# Nanobody substitutions against an antibiotic biosynthesis monooxygenase

The target, an antibiotic biosynthesis monooxygenase from Enterobacterales: MSEIKVVALIKAMPEHRAAVDKAVRAMVAPSRSEPGCIQYDLHEEQGHPGAFVFIERWTSEQALKEHMAMSYHDAFLAELEGKLVSLEVKKLTQL

The starting nanobody (VHH): QVQLQESGGGLVQAGGSLRLSCAVSGSDISNFRVGWYRQAPGKQREFVASIRSDGSTKYRDSVKGRFTISRDNAKNTVYLQMNSLKPEDTAVYYCNALNLGPSDGVIYQLYWGQGTQVTVSS

Co-folded model of the target and the binder:
């Protein structure tokens, strides 16, 4: 089974940049501790304050589903509610 | 493709009421979190209210008790009932929808409508 690759694009509303920054940073350590997590790297888009990017690799579809079902993942989405200009999380197929 | 259309805006006297509608096409909203936001001239867009798929709601403190968000999944529509309107509620109101259900290749996506003007005269 191929690894599952994910990109998450999160753009904070300007007045909520600090809160979203804190929330996205808080996701890194617990996500990396999941047995199915191969890569979980947080970035900020160059020249675009508050535009965050996660680059993720998971061992399987099941591992990704387990990540999305974690209580801290639910808490993360709840913290972001009302604070985003955009949110997009996509699974990728390598060509 | 998912599209959101707001309606129900207009001019109303202070103390009056309006009901905004957010009609969603291109997908069933049963798994969506839908929210209302507003933007006054020269200000940043701000959260007003949201409703999750399980019917739970969240409100900006300044609108609690005056505004009610509701959903009608059969009509694929979310409503914002705005009562006791004040001049400071004047803004363009936008709905957005967050797709939390699985689809091929997209796990989460936030969609925005084009907005509807609400003007509250004193």
């Amino acid at each position: 089974m191929s690894e599952i690759k994910v990109v998450a694009l999160i753009k904070a509303m300007p007045e909520h940049r600090a809160a979203v920054d804190k929330a996205v940073r808080a996701m890194v350590a617990p996500s990396r501790s999941e047995p199915g997590c191969i890569q979980y790297d947080l970035h900020e888009e160059q020249g675009h304050p508050g535009a965050f990017v996660f680059i993720e690799r998971w061992t399987s579809e099941q591992a990704l589903k387990e990540h999305m079902a974690m209580s801290y993942h639910d808490a993360f989405l709840a913290e972001l509610e009302g604070k985003l200009v955009s949110l997009e999380v996509k699974k990728l197929t390598q060509l | 493709q998912v599209q959101l259309q707001e309606s129900g805006g207009g001019l109303v006297q202070a103390g009056g009421s309006l009901r905004l509608s957010c009609a969603v096409s291109g997908s069933d909203i049963s798994n969506f979190r839908v929210g209302w936001y507003r933007q006054a001239p020269g200000k940043q867009r701000e959260f007003v209210a949201s409703i999750r798929s399980d019917g739970s709601t969240k409100y900006r403190d300044s609108v609690k008790g005056r505004f009610t968000i509701s959903r009608d999944n059969a009509k694929n529509t979310v409503y914002l009932q705005m009562n006791s309107l004040k001049p400071e509620d004047t803004a363009v109101y936008y709905c957005n929808a967050l797709n939390l259900g699985p689809s091929d290749g997209v796990i989460y996506q936030l969609y925005w409508g084009q907005g509807t003007q609400v003007t509250v005269s004193s």

The site centres on the target strand running from V85 to K91, with nearby helix residues M68, H73 and L77 and loop residues M13, E81 and G82. The binder's CDR3 loop pairs with that strand through backbone hydrogen bonds, while CDR1, CDR2 and the framework meet the target's loops. Numbering is sequential along each chain and follows no antibody scheme.

All structures and binding outcomes here are computed rather than measured. Each mutant is compared with the parent sequence, the best design so far, and only improvements are carried forward.

## L110W

Q: In CDR3, L110 rests against target S86 and L87 and shares a backbone hydrogen bond with L87. What does tryptophan do here?

A: Predicted binding is far weaker. The complex cannot be modelled with confidence, so the new contacts are unknown. The indole may be too bulky to fit beside the paired strands.

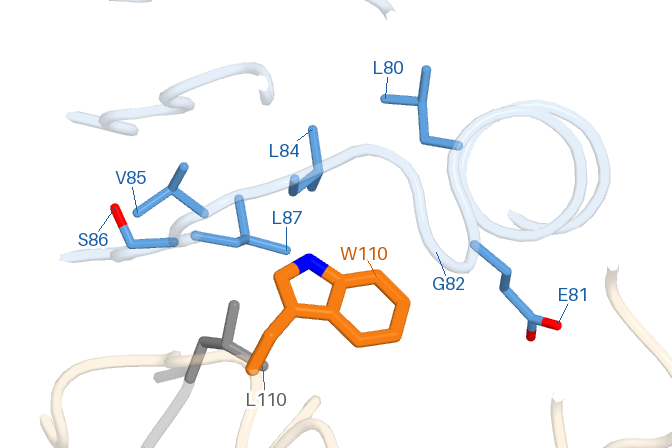
L110W near target L84, V85, S86 and L87, with the old side chain gray, the new one orange and target residues blue. Dashes in these pictures mark polar contacts in a single prediction; only those that persist from model to model count as bonds in the text.

## L98G

Q: The side chain of CDR3 residue L98 lies against target L87. What follows when glycine replaces it?

A: The mutant is predicted to bind worse. G98 makes no lasting contact, and binder W112 loses its packing against target M13. New contacts elsewhere apparently cannot replace the lost hydrophobic cover for target L87.

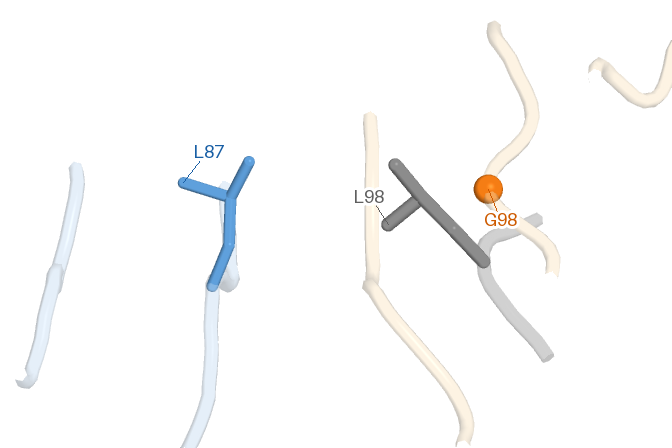
L98G beside target L87.

## Y108G

Q: In CDR3, Y108 touches target M68, H73, L77, L87 and V89, and its backbone bonds to V89. How does glycine fare?

A: Predicted binding is about the same, and the parent sequence stays. The backbone bond survives. Binder R33 shifts toward target D74 and L77, and binder L100 reaches target M68, which may compensate for the missing ring.

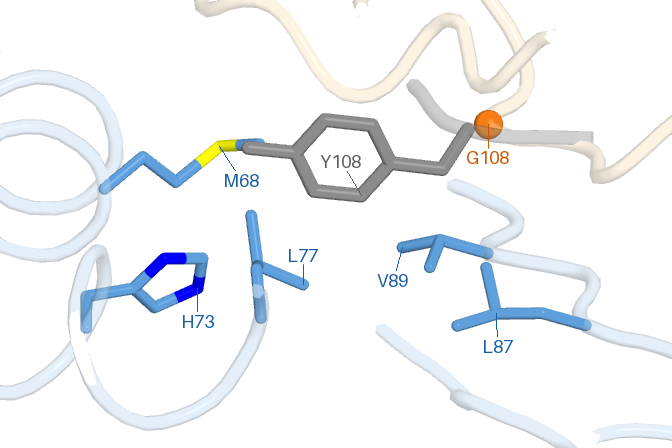
Y108G among target M68, H73, L77, L87 and V89.

## Y108N

Q: What if asparagine takes the place of binder Y108 on that largely hydrophobic patch?

A: This is expected to be a much weaker binder. N108 keeps only the backbone bond and packing with target V89. A polar amide probably suits the patch poorly, and the compensating contacts seen with glycine do not appear.

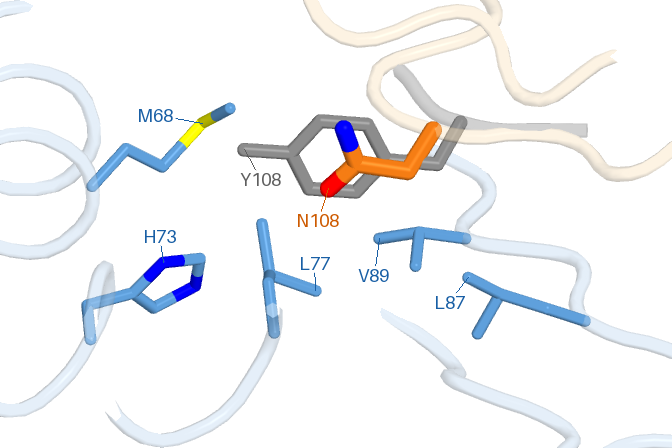
Y108N with target M68, H73, L77, L87 and V89.

## I107D

Q: CDR3 residue I107 nestles among target V6, M68, V89 and K91, with a backbone bond to V89. What is the effect of aspartate?

A: The substitution is predicted to diminish binding sharply. No reliable bound arrangement emerges. Burying a carboxylate among nonpolar groups is a likely cause, since it must shed its water.

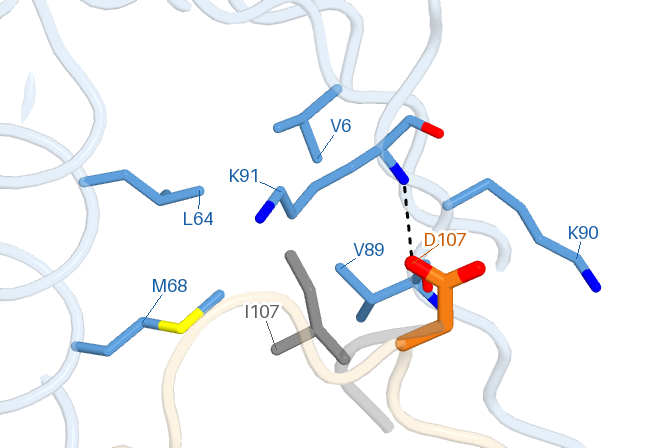
I107D near target V6, M68, V89 and K91.

## Q109K

Q: Q109 in CDR3 only grazes target L87 and E88. What changes with lysine?

A: Predicted binding is stronger, and Q109K joins the parent sequence. K109 lies along target E88 and forms a salt bridge with it, probably reinforcing the strand pairing with a complementary charge.

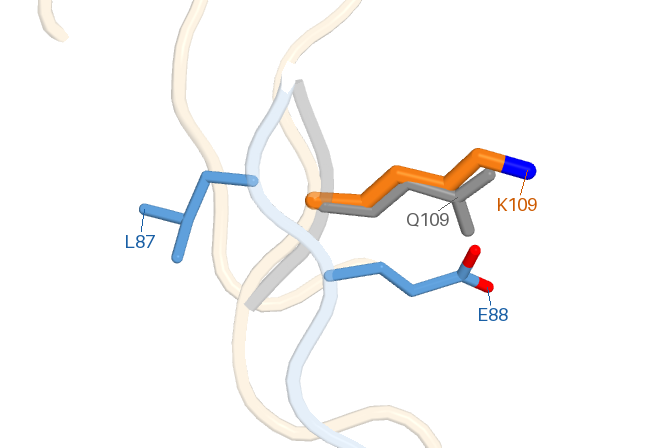
Q109K beside target L87 and E88.

## S50G, R52Q and Y108D

Q: In CDR2, S50 hydrogen-bonds to target E81 and R52 forms a salt bridge with it. Binder Y108 covers target M68, H73, L77 and V89. What if they become glycine, glutamine and aspartate, respectively?

A: The combination is expected to hurt. G50 and Q52 hardly reach target E81, D108 keeps only its backbone bond, and binder K109 loses its salt bridge. Any of these losses could contribute.

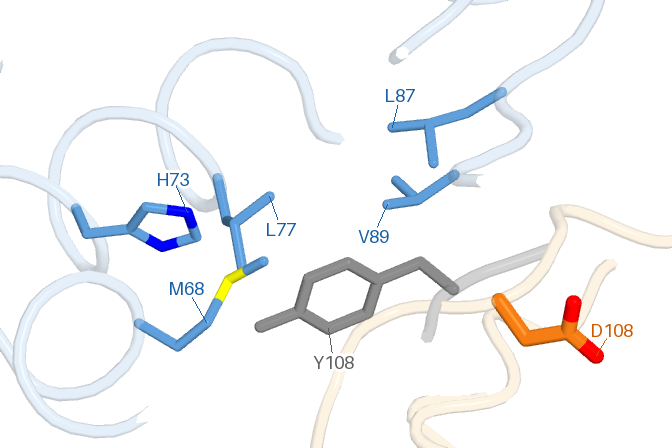
Y108D among target M68, H73, L77, L87 and V89.

## P102E

Q: CDR3 residue P102 has no consistent contact with the target. Does glutamate make a difference?

A: It is predicted to boost binding, so P102E is carried forward. E102 packs against target K91 and forms a salt bridge with it. That attraction appears to outweigh any repulsion from nearby target E61.

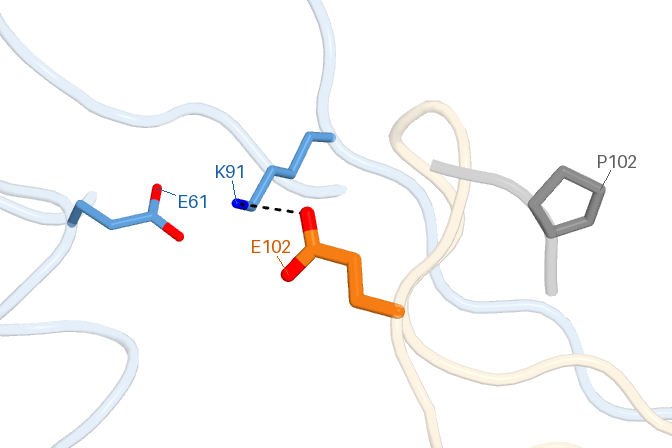
P102E near target E61 and K91, with the old binder overlaid on the new pose.

## Y108L

Q: Binder Y108 now contacts target H73, L77 and V89. How does leucine compare?

A: The mutant is predicted to bind worse. L108 keeps the backbone bond and touches target M68, L77 and V89, but misses H73. Hydrophobicity alone seems insufficient, and a flat ring may fit better than a branched chain.

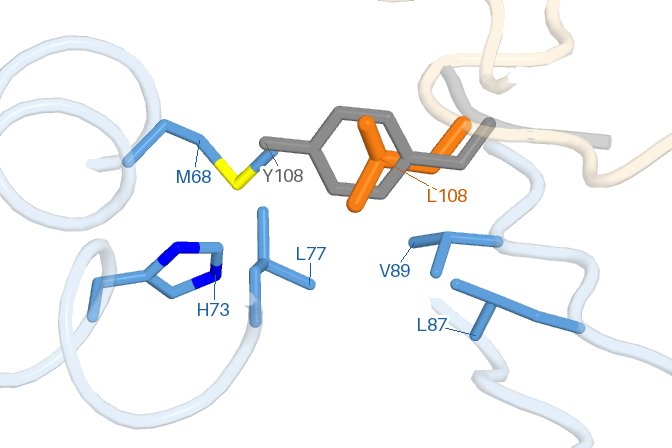
Y108L with target M68, H73, L77, L87 and V89.

## L98Q

Q: Binder L98 leans on target L87. What happens with glutamine in its place?

A: Predicted binding is weaker. Q98 still touches target L87, while binder R33 loses a hydrogen bond to the backbone of target L77. A polar amide is probably a poorer partner for leucine than another leucine is.

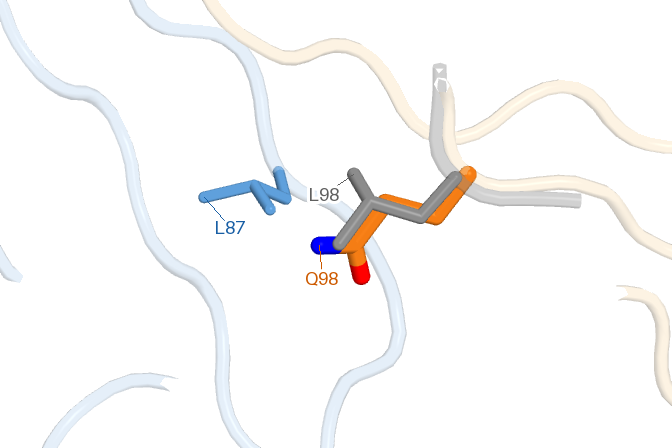
L98Q beside target L87.

## R33I, S103T and I107L

Q: R33 in CDR1 forms a salt bridge with target E81 and bonds to the backbone of target L77. In CDR3, S103 has no lasting contact, and I107 touches target V6, M68, V89 and K91. What do isoleucine, threonine and leucine do together?

A: The result is expected to be a stronger binder, and all three enter the parent sequence. I33 packs against target E81 without arginine's polar bonds, T103 still lacks a regular partner, and L107 keeps isoleucine's contacts. These contacts do not explain the gain, and no single substitution can be credited.

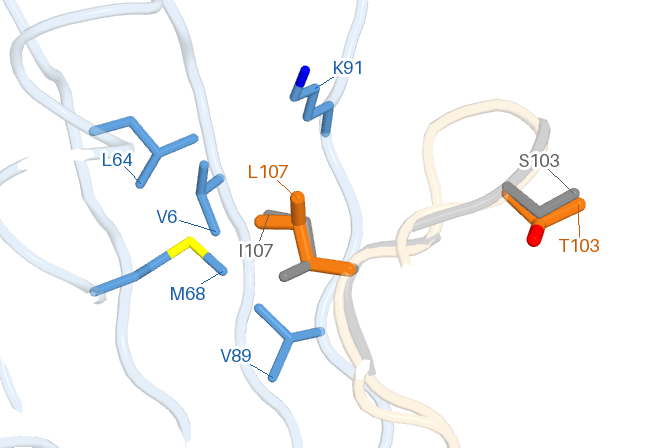
I107L and S103T with target V6, L64, M68, V89 and K91.

## L110F

Q: Binder L110 now sits against target L84, S86 and L87. How does phenylalanine fare?

A: It is predicted to diminish binding. F110 keeps those contacts and the backbone bond, and adds target V85. As with tryptophan, the ring may crowd the site, so more contact need not mean a better fit.

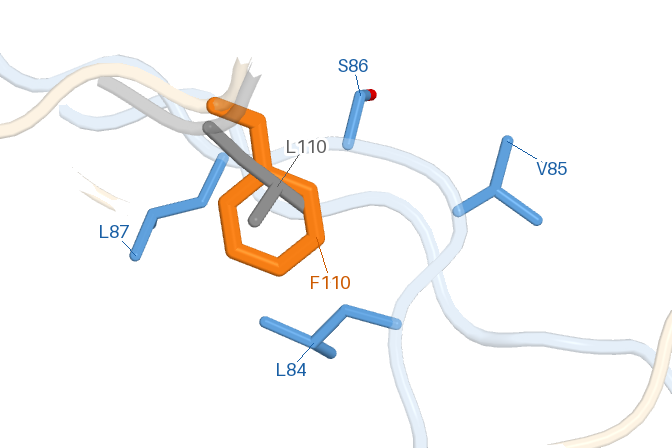
L110F along target L84, V85, S86 and L87.

## Y108D

Q: Binder Y108 spans target M68, H73, L77 and V89. What does aspartate do as the only substitution?

A: Predicted binding is far weaker. D108 holds on to target V89 alone, and binder L98 and L107 lose target L87 and V6, respectively. A charge on this nonpolar patch probably unsettles the surrounding packing.

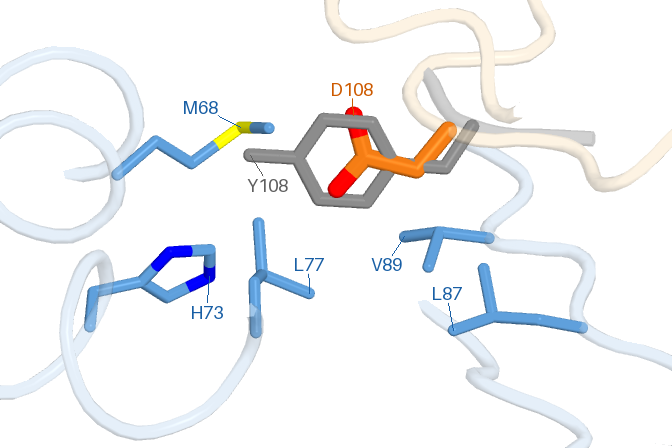
Y108D near target M68, H73, L77, L87 and V89.

## L107F

Q: Binder L107 occupies the space between target V6, M68, V89 and K91. What if it becomes phenylalanine?

A: This mutant is predicted to bind worse. F107 trades target V6 for L64, and binder Y108 loses its backbone bond to target V89. The larger side chain may push the paired strands apart.

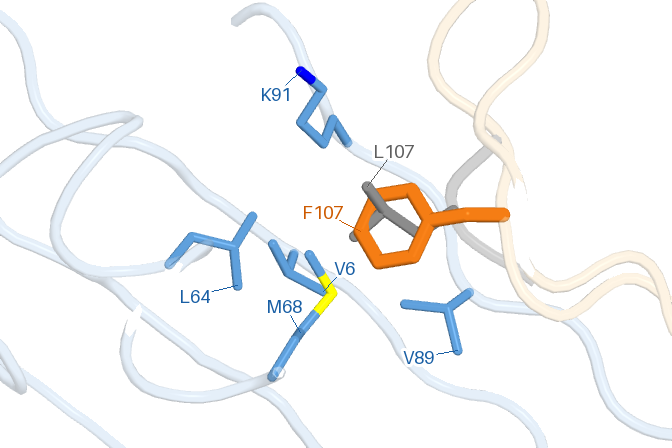
L107F among target V6, L64, M68, V89 and K91.

## G105W

Q: G105 in CDR3 shares a backbone hydrogen bond with target K91. What does tryptophan bring?

A: The substitution is expected to hurt. The backbone bond remains, but the indole gains no packing, and binder E102 loses its salt bridge to target K91. Glycine may allow a loop shape that supports that bridge.

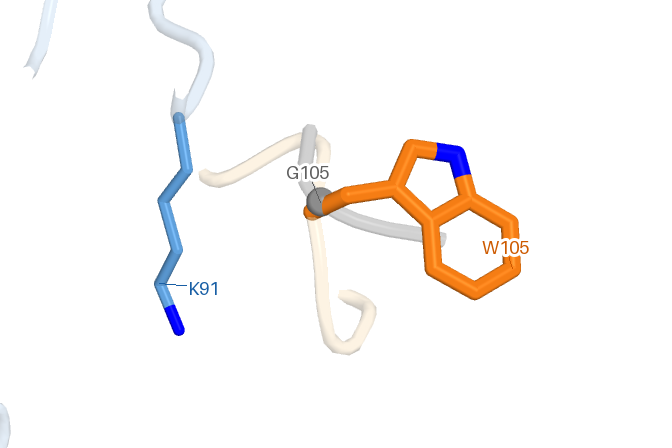
G105W beside target K91.

## S50D

Q: Binder S50 touches target E81 and hydrogen-bonds to it. What is the effect of aspartate?

A: Predicted binding is essentially unchanged, and serine stays. D50 still touches target E81, but like charges replace the hydrogen bond. Binder Y108 gains contact with target L87, though the contacts do not clearly explain the tolerance.

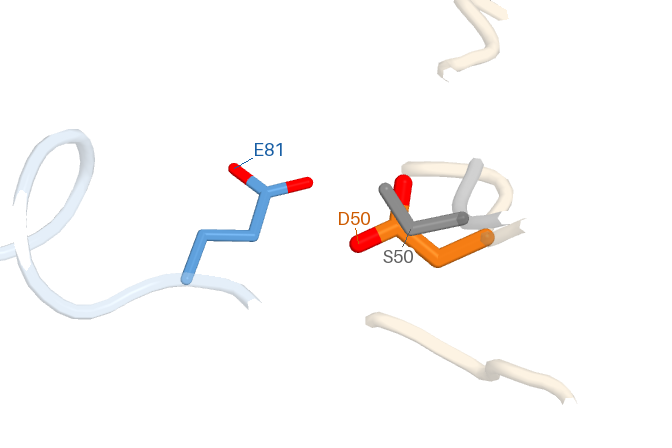
S50D beside target E81.

## G105M

Q: How does flexible methionine fare in place of binder G105, the backbone partner of target K91?

A: The mutant is expected to be a weaker binder. M105 keeps the backbone bond, yet the salt bridge from binder E102 to target K91 disappears again. This suggests a cost that goes beyond tryptophan's rigid bulk.

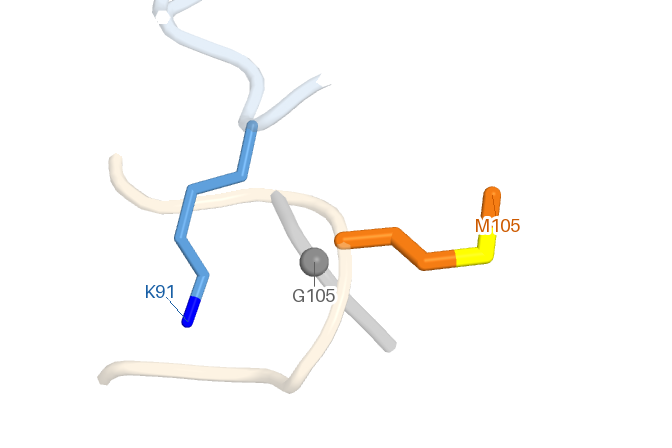
G105M next to target K91.

## G105L

Q: And what if leucine replaces binder G105 opposite target K91?

A: Predicted binding is weaker. The backbone bond persists, but binder E102 loses its salt bridge and binder S50 its packing with target E81. Tryptophan and methionine bring the same losses, which hints that a sizeable side chain here shifts how the binder sits.

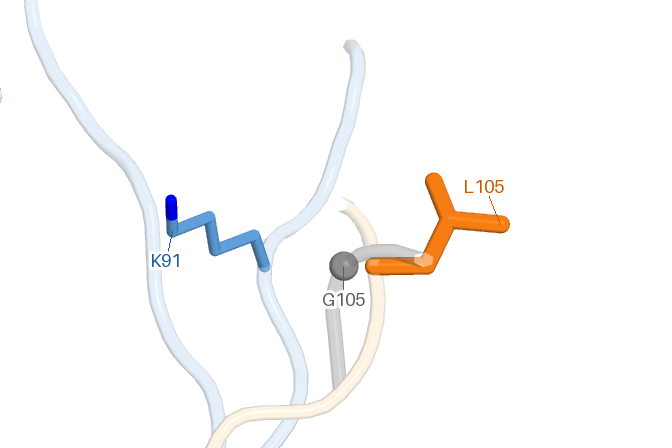
G105L with target K91.

## L98F, L107Q and Y108F

Q: Binder L98 touches target L87, binder L107 meets target V6, M68, V89 and K91, and binder Y108 covers target M68, H73, L77 and V89. What if they become phenylalanine, glutamine and phenylalanine?

A: The mutant is predicted to bind far worse. F98 retains target L87, but Q107 only brushes the strand and F108 loses target H73 and L77. Backbone bonds from binder positions 105, 107 and 108 vanish. Polarity at 107 is a plausible cause, given I107D, but the three effects cannot be separated.

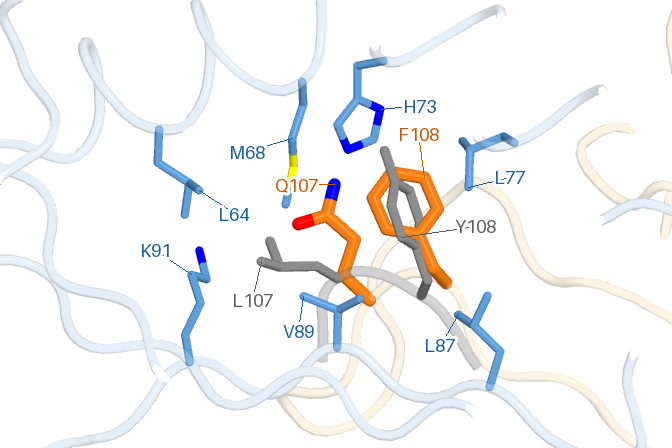
Y108F and L107Q near target M68, H73, L77, V89 and K91.

## The final design and what the target wants

The best design carries R33I, P102E, S103T, I107L and Q109K, and is predicted to bind far better than the starting nanobody, with a confidently modelled interface.

Its sequence: QVQLQESGGGLVQAGGSLRLSCAVSGSDISNFIVGWYRQAPGKQREFVASIRSDGSTKYRDSVKGRFTISRDNAKNTVYLQMNSLKPEDTAVYYCNALNLGETDGVLYKLYWGQGTQVTVSS

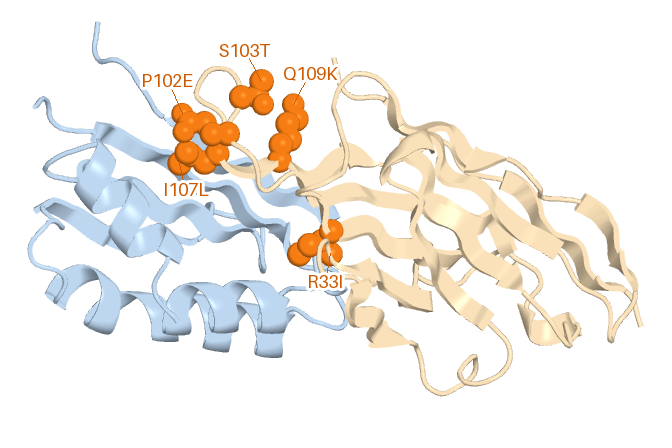
The final complex, with the target pale blue, the binder pale orange and side chains that differ from the start as orange spheres.

The predictions favor a CDR3 that pairs with the target strand through the backbones of binder positions 105, 107, 108 and 110. Medium-sized aliphatic side chains support that pairing: leucine at 98 and 110, and leucine or isoleucine at 107. Complementary charges add to predicted binding, with binder K109 facing target E88 and binder E102 facing target K91. Glycine at binder position 105 appears to keep the latter bridge in place.

Tyrosine suits binder position 108, although glycine is tolerated in the starting background. Outside CDR3, framework residues Y37, F47 and W112 cover target M13 and G82 but remain untested. Binder I33, S50 and R52 surround target E81, where position 50 accepts either serine or aspartate.

On the binder, the predictions argue against aromatic rings at 107 or 110, aspartate at 107, glycine or glutamine at 98, large side chains at 105, and asparagine, aspartate or leucine at 108.